Student: The target is a BON domain-containing protein from Streptosporangiales: MDIWDPPHYVAARVQRAIAEDERTNELGIKVDIRGDQLFLRGQVCEEDQRERVAEVAAEAAPGLVVHNEVICVAVGEPGEEELL

The starting antibody Fv, numbered sequentially along its heavy (HC) and light (LC) chains, is: VH: EVQLLESGGGLVQPGGSLRLSCAASGFTFSSFTMSWVRQAPGKGLEWVSSISRLGSYTYYADSVKGRFTISRDNSKNTLYLQMNSLRAEDTAVYYCARDHHTITDRPSIEPVWGQGTTVTVSS VL: QAVLTQPASLSASPGASASLTCTLRSGINVGDYDVYWYQQKPGSPPQYLLRYYSDSDKQQGSGVPSRFSGSKDASANAGILLISGLQSEDEADYYCMIKLNGISVFGGGTKLTVL

Modelled complex:
């Protein structure tokens, strides 16, 4: 087993996978790794984008625990989101 | 019920080849990282190889790199290990294993192992 | 240097407790990893026991008695498997595992003898 600590390498691989995926490639997603834990942070416009980011990360970082801390900031029609 | 059933083990001469299969059932196979873990007679557990959910990423122990190839067919719910250039030290029980963690927002899923298939490399 | 170090053997009396250690290599902080534990009896495949990350993030395997529990000793940089109320059927080999860079790394295993 390699004794190198590649958390930086794994984070870069995940960031590259997110940047290359057609559904996530324009999102400003930050990837942070601590041990076997991977954290995704940022904002997206739709929940399916938030879900897709986590799936891309899980594929690119098999065996890590993915924490999807990306928040979905809905971009609604003008005037509708002020109600309530 | 979740099941992993390995097959393809046997007796082979040094330098030979074998292909192991692992038939998966009872869960969504394409949602999980899969691994092979082996155990030589009287020895401990050794991770051999892993493959990501869609097969985009593969990892190998240094001891098998260049000789073994992990693959999966998600349409058949089957994991494979192609073993070439076999050596006496590859003699072991080979276990198929489902990874425990992917994304924390999902219910906790425990690791699952098969019963193993035995590979004996001997002249 | 091994990534995970376990003592080769440990003995304890029935009804007592056994504390099995899994020490991580210097530079790999136990606080950052899930520590997985497996039990293996002769002639059988390994069986998943539990995973411990923290008191609020842990998992007992299906059917695993509550007398098995996980913890960590941060000062020793070790994962701990505690088996209380030892029974003769607890005599087995015990392996720890962590996922280092997404790769499963096993300890060498501890043979527990109950006598």
């Amino acid at each position: 087993m390699d004794i190198w600590d590649p958390p930086h390498y794994v984070a870069a691989r995940v960031q590259r996978a997110i940047a290359e995926d057609e559904r996530t490639n324009e999102l400003g997603i930050k990837v942070d790794i601590r041990g076997d834990q991977l954290f995704l942070r940022g904002q997206v416009c739709e929940e399916d984008q938030r879900e897709r980011v986590a799936e891309v990360a899980a594929e690119a970082a098999p065996g890590l625990v993915v924490h999807n801390e990306v928040i979905c900031v809905a971009v609604g029609e003008p005037g509708e989101e002020e109600l309530l | 019920e979740v099941q992993l059933l390995e097959s393809g083990g046997g007796l082979v001469q040094p330098g030979g080849s074998l292909r192991l299969s692992c038939a998966a059932s009872g869960f969504t196979f394409s949602s999980f990282t899969m691994s092979w873990v082996r155990q030589a007679p009287g020895k401990g557990l050794e991770w051999v190889s892993s493959i990501s959910r869609l097969g985009s990423y593969t990892y190998y122990a240094d001891s098998v790199k260049g000789r073994f190839t992990i693959s999966r067919d998600n349409s058949k719910n089957t994991l494979y290990l192609q073993m070439n250039s076999l050596r006496a030290e590859d003699t072991a029980v080979y276990y198929c294993a489902r990874d425990h963690h992917t994304i924390t927002d999902r219910p906790s899923i425990e690791p699952v192992w098969g019963q193993g298939t035995t590979v004996t490399v001997s002249s | 240097q091994a990534v995970l170090t376990q003592p080769a053997s440990l003995s304890a009396s029935p009804g007592a407790s056994a504390s099995l250690t899994c020490t991580l290599r210097s530079g790999i902080n136990v606080g950052d990893y899930d520590v997985y534990w497996y039990q293996q009896k002769p002639g059988s495949p390994p069986q998943y026991l539990l995973r411990y990350y923290s008191d609020s993030d842990k998992q007992q395997g299906s059917g695993v008695p509550s007398r098995f529990s996980g913890s960590k000793d941060a000062s020793a940089n070790a994962g701990i498997l505690l088996i209380s109320g030892l029974q003769s059927e607890d005599e087995a080999d015990y392996y720890c595992m962590i996922k280092l860079n997404g790769i499963s790394v096993f300890g060498g295993g501890t043979k527990l003898t109950v006598l």

Tutor: Every structure and outcome here is a computed prediction, not a laboratory measurement.

Student: Is HC T102W with LC N101F likely to hurt the interaction?

Tutor: Yes, it is predicted to hurt badly. HC T102, in CDR-H3, pairs its backbone with target V66, while LC N101, in CDR-L3, brushes the target's N-terminal stretch. With both aromatics present, the antibody cannot be placed reliably. Crowding is plausible, but neither mutation can be singled out. Both are dropped.

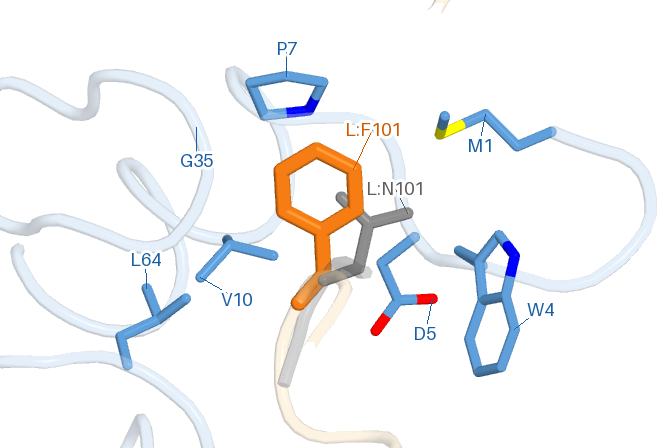
LC N101F, old side chain gray and new orange, is shown with target W4, P7, V10 and L64 in blue. These views use one predicted model apiece and draw its polar contacts as dashes; a bond that most other predictions lack is treated as absent in the text.

Student: Does the HC T104E variant hold onto the target as well as before?

Tutor: Yes, about as well in the model. This CDR-H3 residue keeps its backbone pairing with target V66, trading threonine's side-chain hydrogen bond to V66 for one to target H67. The exchange seems to even out, and the starting design stays.

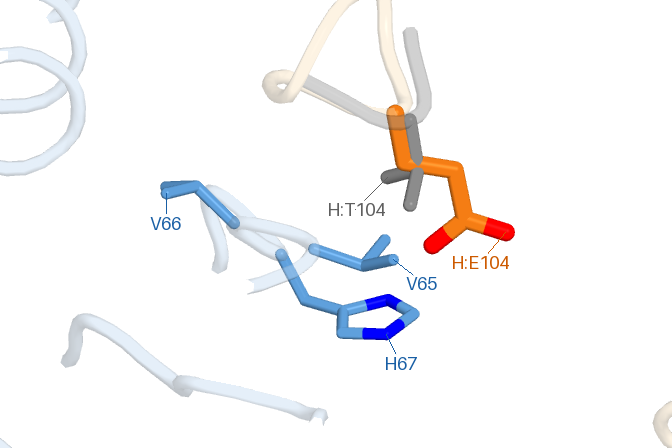
HC T104E is shown with target V65, V66 and H67.

Student: Weaker or stronger: the binder with HC S52G and LC V105L?

Tutor: Weaker, by prediction. HC S52, in CDR-H2, hydrogen-bonds to target E59 and rests against E59 and P62; glycine only grazes them. The CDR-L3 leucine gains contact with target I3, which may not repay the missing hydroxyl. Neither is kept.

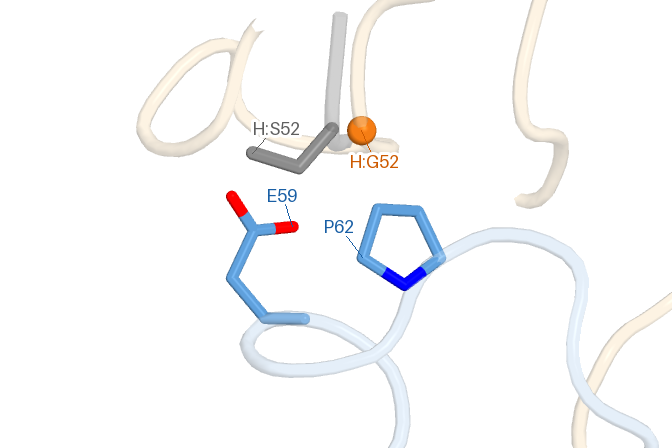
HC S52G is shown with target E59 and P62.

Student: How would you classify the effect of HC G55H with HC T102S on binding?

Tutor: Essentially unchanged, as computed. HC position 55 hardly reaches target E59 with either residue. Serine at HC 102 preserves the backbone bond to target V66, suggesting that threonine's methyl group adds little. The starting design stays.

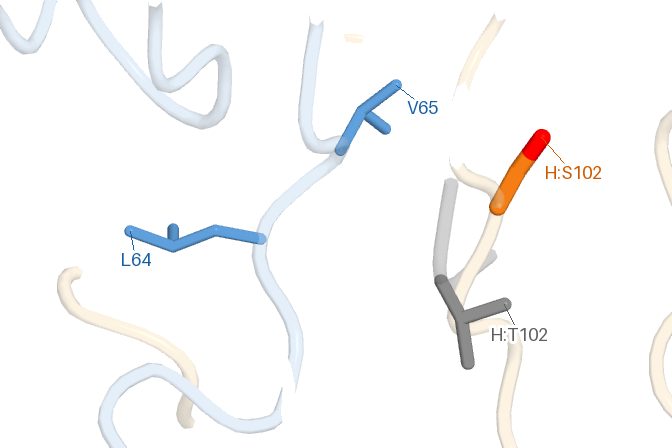
HC T102S is shown with target L64 and V65.

Student: Does HC S52R with LC Y53N strengthen or weaken the complex?

Tutor: It greatly weakens the predicted complex. Originally HC S52 bonds to target E59, and LC Y53, in CDR-L2, leans on target Q37; the variant has no dependable binding arrangement. Arginine complements glutamate in charge but may be too long here, and losing the tyrosine could also matter. Both are discarded.

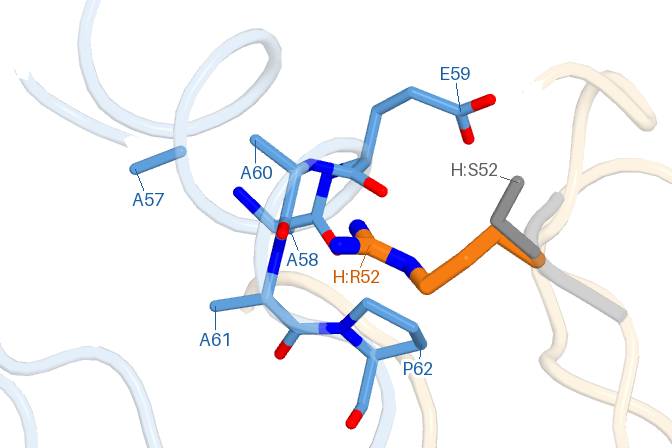
HC S52R is overlaid on the earlier pose, with target A58, E59 and P62.

Student: Is HC R53A likely to hurt the interaction?

Tutor: No, it is predicted to help. This CDR-H2 residue bonds to target E59 through its backbone, which alanine does too. Elsewhere, LC L100 gains contact with target I3, but the contacts do not clearly explain the improvement. This becomes the best design so far.

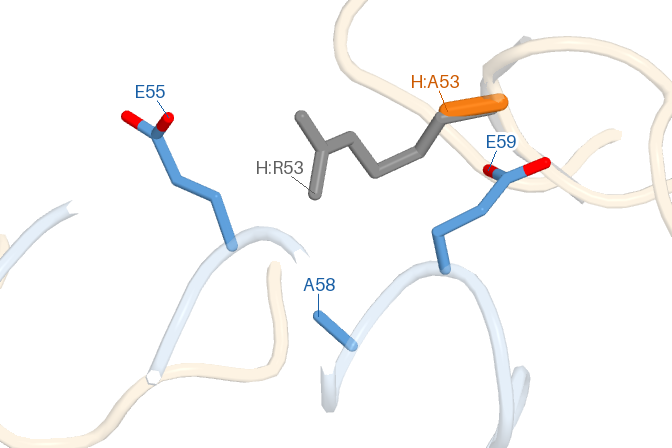
HC R53A is shown with target E55, A58 and E59.

Student: With HC T104V added, does it hold on as well?

Tutor: Yes, about equally in the prediction. Valine resembles threonine in shape and keeps the backbone pairing with target V66 and the packing against H67. The hydroxyl's hydrogen bond disappears, so it seems dispensable. The mutation is not carried forward.

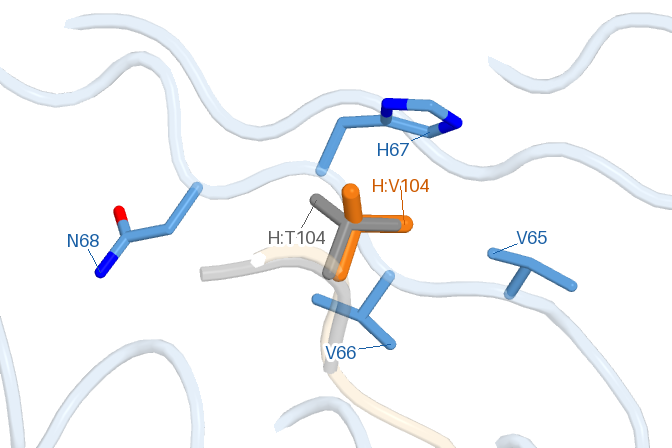
HC T104V is shown with target V65, V66, H67 and N68.

Student: Is the binder weaker or stronger with HC S52I?

Tutor: Much weaker, as modelled. Isoleucine cannot make serine's hydrogen bond to target E59, and the antibody shifts. HC A53 and HC L54 lose their backbone bonds to E59, and HC T33 leaves target P62. New contacts, including HC T104 with target N68, apparently cannot compensate. Serine stays.

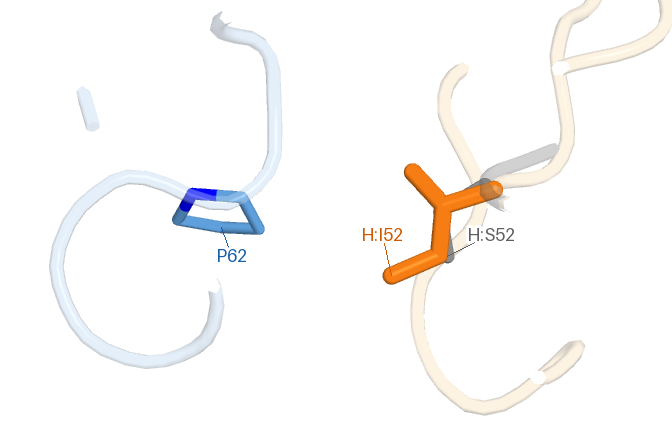
HC S52I is shown with target P62, the old binder overlaid on the new pose.

Student: Is binding increased, decreased or unchanged by HC R106T with LC Y33W?

Tutor: Predicted binding is about unchanged. HC R106, in CDR-H3, forms a salt bridge with target E55 that threonine gives up. In CDR-L1, tryptophan lies against target G35 and D36 just as tyrosine does. Each mutation may be neutral, or they may offset each other. Neither is kept.

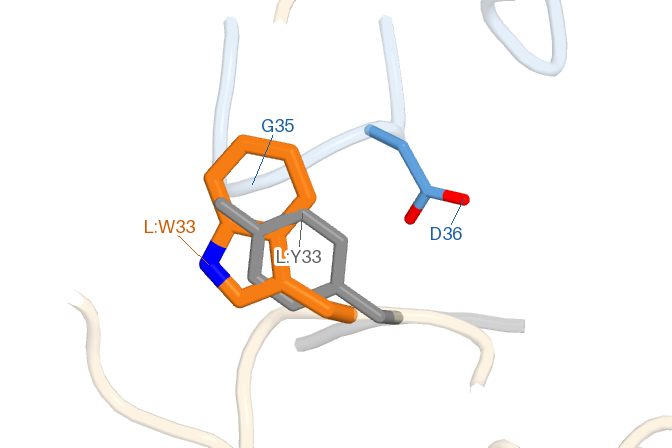
LC Y33W is shown with target G35 and D36.

Student: Does HC Y59W strengthen or weaken the complex?

Tutor: It weakens it sharply in the model. The CDR-H2 tyrosine hydrogen-bonds to target R13 and sits against P62; with tryptophan, no trustworthy placement emerges. The larger ring lacks the hydroxyl and probably fits poorly, so tyrosine stays.

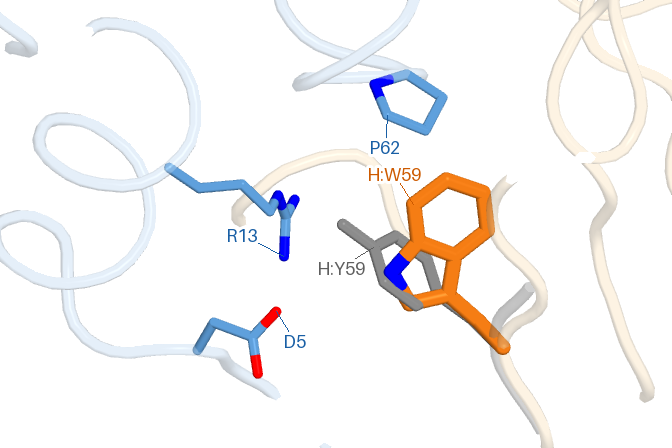
HC Y59W is overlaid on the earlier pose, with target D5, R13 and P62.

Student: Is HC L54F likely to hurt?

Tutor: Yes, the expected loss is large. Leucine packs against target E59 while its backbone bonds to that residue. With phenylalanine, the model cannot settle on a complex, perhaps because the rigid ring disturbs how CDR-H2 wraps the glutamate. Leucine stays.

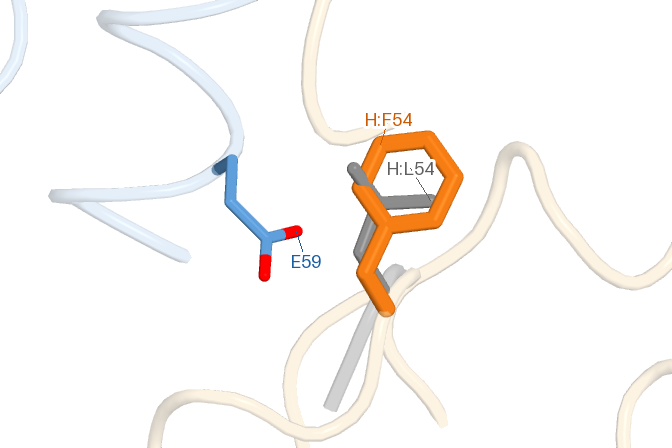
HC L54F is overlaid on the earlier pose, with target E59.

Student: Does the variant with HC A53R and HC T102Q hold on as well as before?

Tutor: Yes, and it is predicted to hold better. Glutamine keeps the backbone pairing with target V66, while its longer, amide-tipped side chain hydrogen-bonds to the backbone of target A58, A61 and L64. The restored arginine touches target A58, and HC H100 meets target V65.

This becomes the best design so far. It differs from the start only by HC T102Q, so glutamine accounts for the gain over that design.

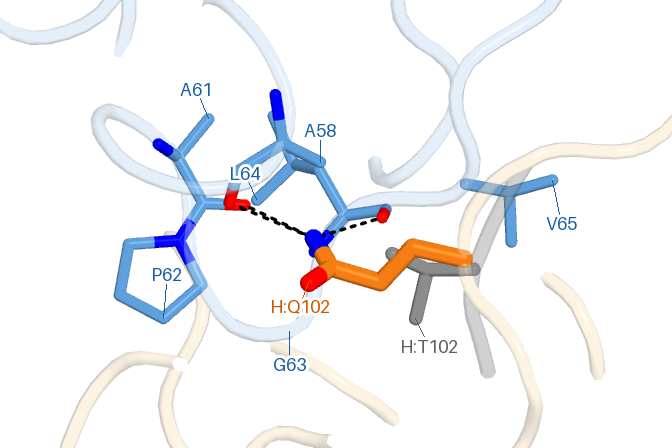
HC T102Q is shown with target A58, A61, P62 and L64.

Student: Weaker or stronger with LC K99Y?

Tutor: Weaker, the model suggests. Either residue at this CDR-L3 position rests on target G63, but with tyrosine, HC Q102 loses its hold on target A58 and HC H100 leaves target V65. The ring may nudge CDR-H3 out of position. Lysine stays.

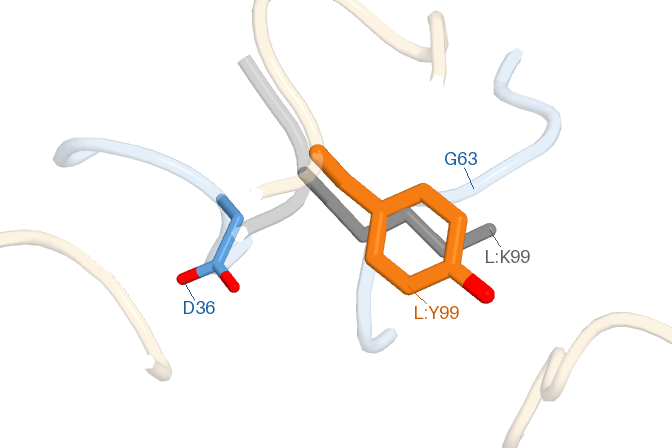
LC K99Y is shown with target D36 and G63.

Student: How would you classify the effect of LC L100G on binding?

Tutor: Increased, by prediction. This CDR-L3 leucine only skims target W4. With glycine there, LC Y33 and LC I98 pack against W4 and LC V3 meets target I3, although LC N101 loses its contacts with target D5. Removing the side chain may let the target's N-terminal stretch settle against the light chain. This is now the best design so far.

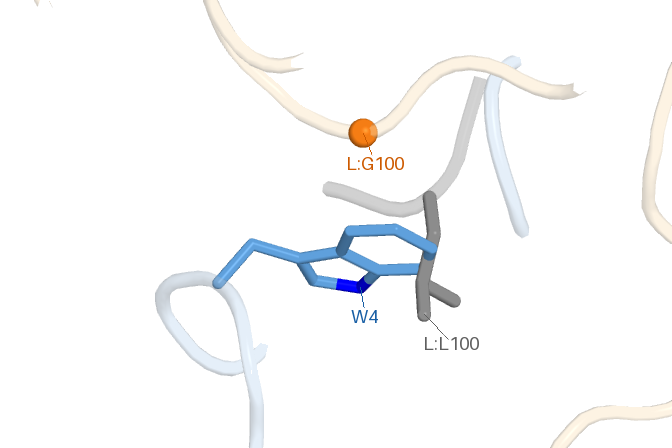
LC L100G is shown with target W4.

Student: Does HC S52G alone strengthen or weaken this complex?

Tutor: It weakens the computed complex severely. Glycine makes no lasting target contact, so serine's bond to target E59 goes. HC S56 also loses its backbone bond to E59, and HC R53 and HC Q102 lose interactions with target A58. Serine seems to organize its surroundings, and it stays.

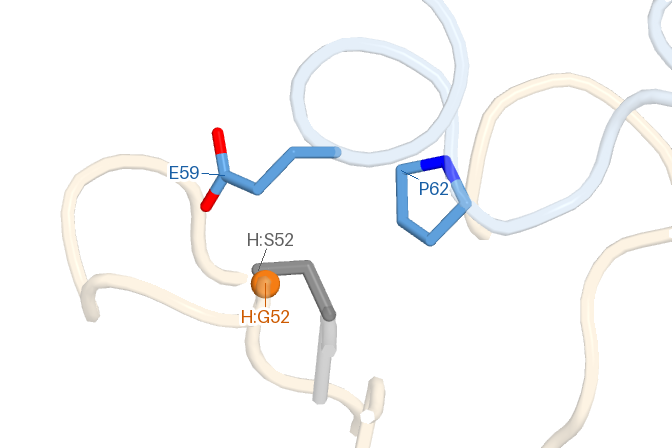
HC S52G is shown with target E59 and P62.

Student: Is LC D34R likely to hurt the interaction?

Tutor: No, it is expected to stay about the same. The CDR-L1 aspartate sits near the like-charged target D36 and hydrogen-bonds to Q37. Arginine forms a salt bridge with D36 and touches target V65, but gives up the Q37 bond. That trade, or the cost of stripping water from charges, may cancel the benefit. It is not kept.

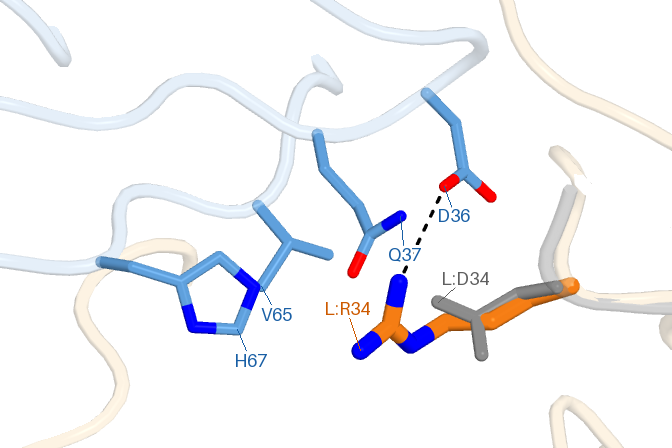
LC D34R is shown with target D36, Q37, V65 and H67.

Student: Which design is best overall?

Tutor: The one carrying HC T102Q and LC L100G, predicted to bind far better than the start: VH: EVQLLESGGGLVQPGGSLRLSCAASGFTFSSFTMSWVRQAPGKGLEWVSSISRLGSYTYYADSVKGRFTISRDNSKNTLYLQMNSLRAEDTAVYYCARDHHQITDRPSIEPVWGQGTTVTVSS VL: QAVLTQPASLSASPGASASLTCTLRSGINVGDYDVYWYQQKPGSPPQYLLRYYSDSDKQQGSGVPSRFSGSKDASANAGILLISGLQSEDEADYYCMIKGNGISVFGGGTKLTVL

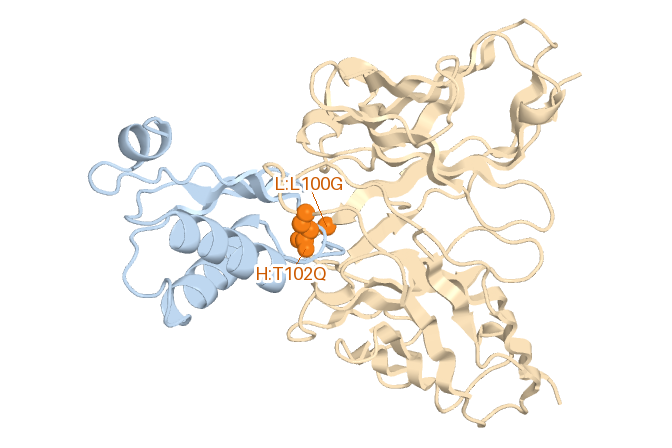
The final complex shows the target in pale blue, the binder in pale orange, and side chains differing from the start as orange spheres.

Student: What does this target want from a binder?

Tutor: The predictions favor a CDR-H2 fitted closely around target E59 and P62: a small, hydroxyl-bearing serine at HC 52, leucine at HC 54, HC S56 bonding to E59, and tyrosine at HC 59 reaching target R13.

In CDR-H3, they favor backbone pairing with target V66 through HC 102 and HC 104. Glutamine at HC 102 adds hydrogen bonds to the target's backbone, while HC 104 accepts threonine, valine or glutamate. On the light chain, they prefer lysine to tyrosine at LC 99, and glycine at LC 100, with neighbors packing against target W4.

They argue against removing or enlarging the HC 52 side chain and against bulkier aromatics at HC 54 and HC 59. Charge matching alone is not enough: a new salt bridge to target D36 brings no predicted gain.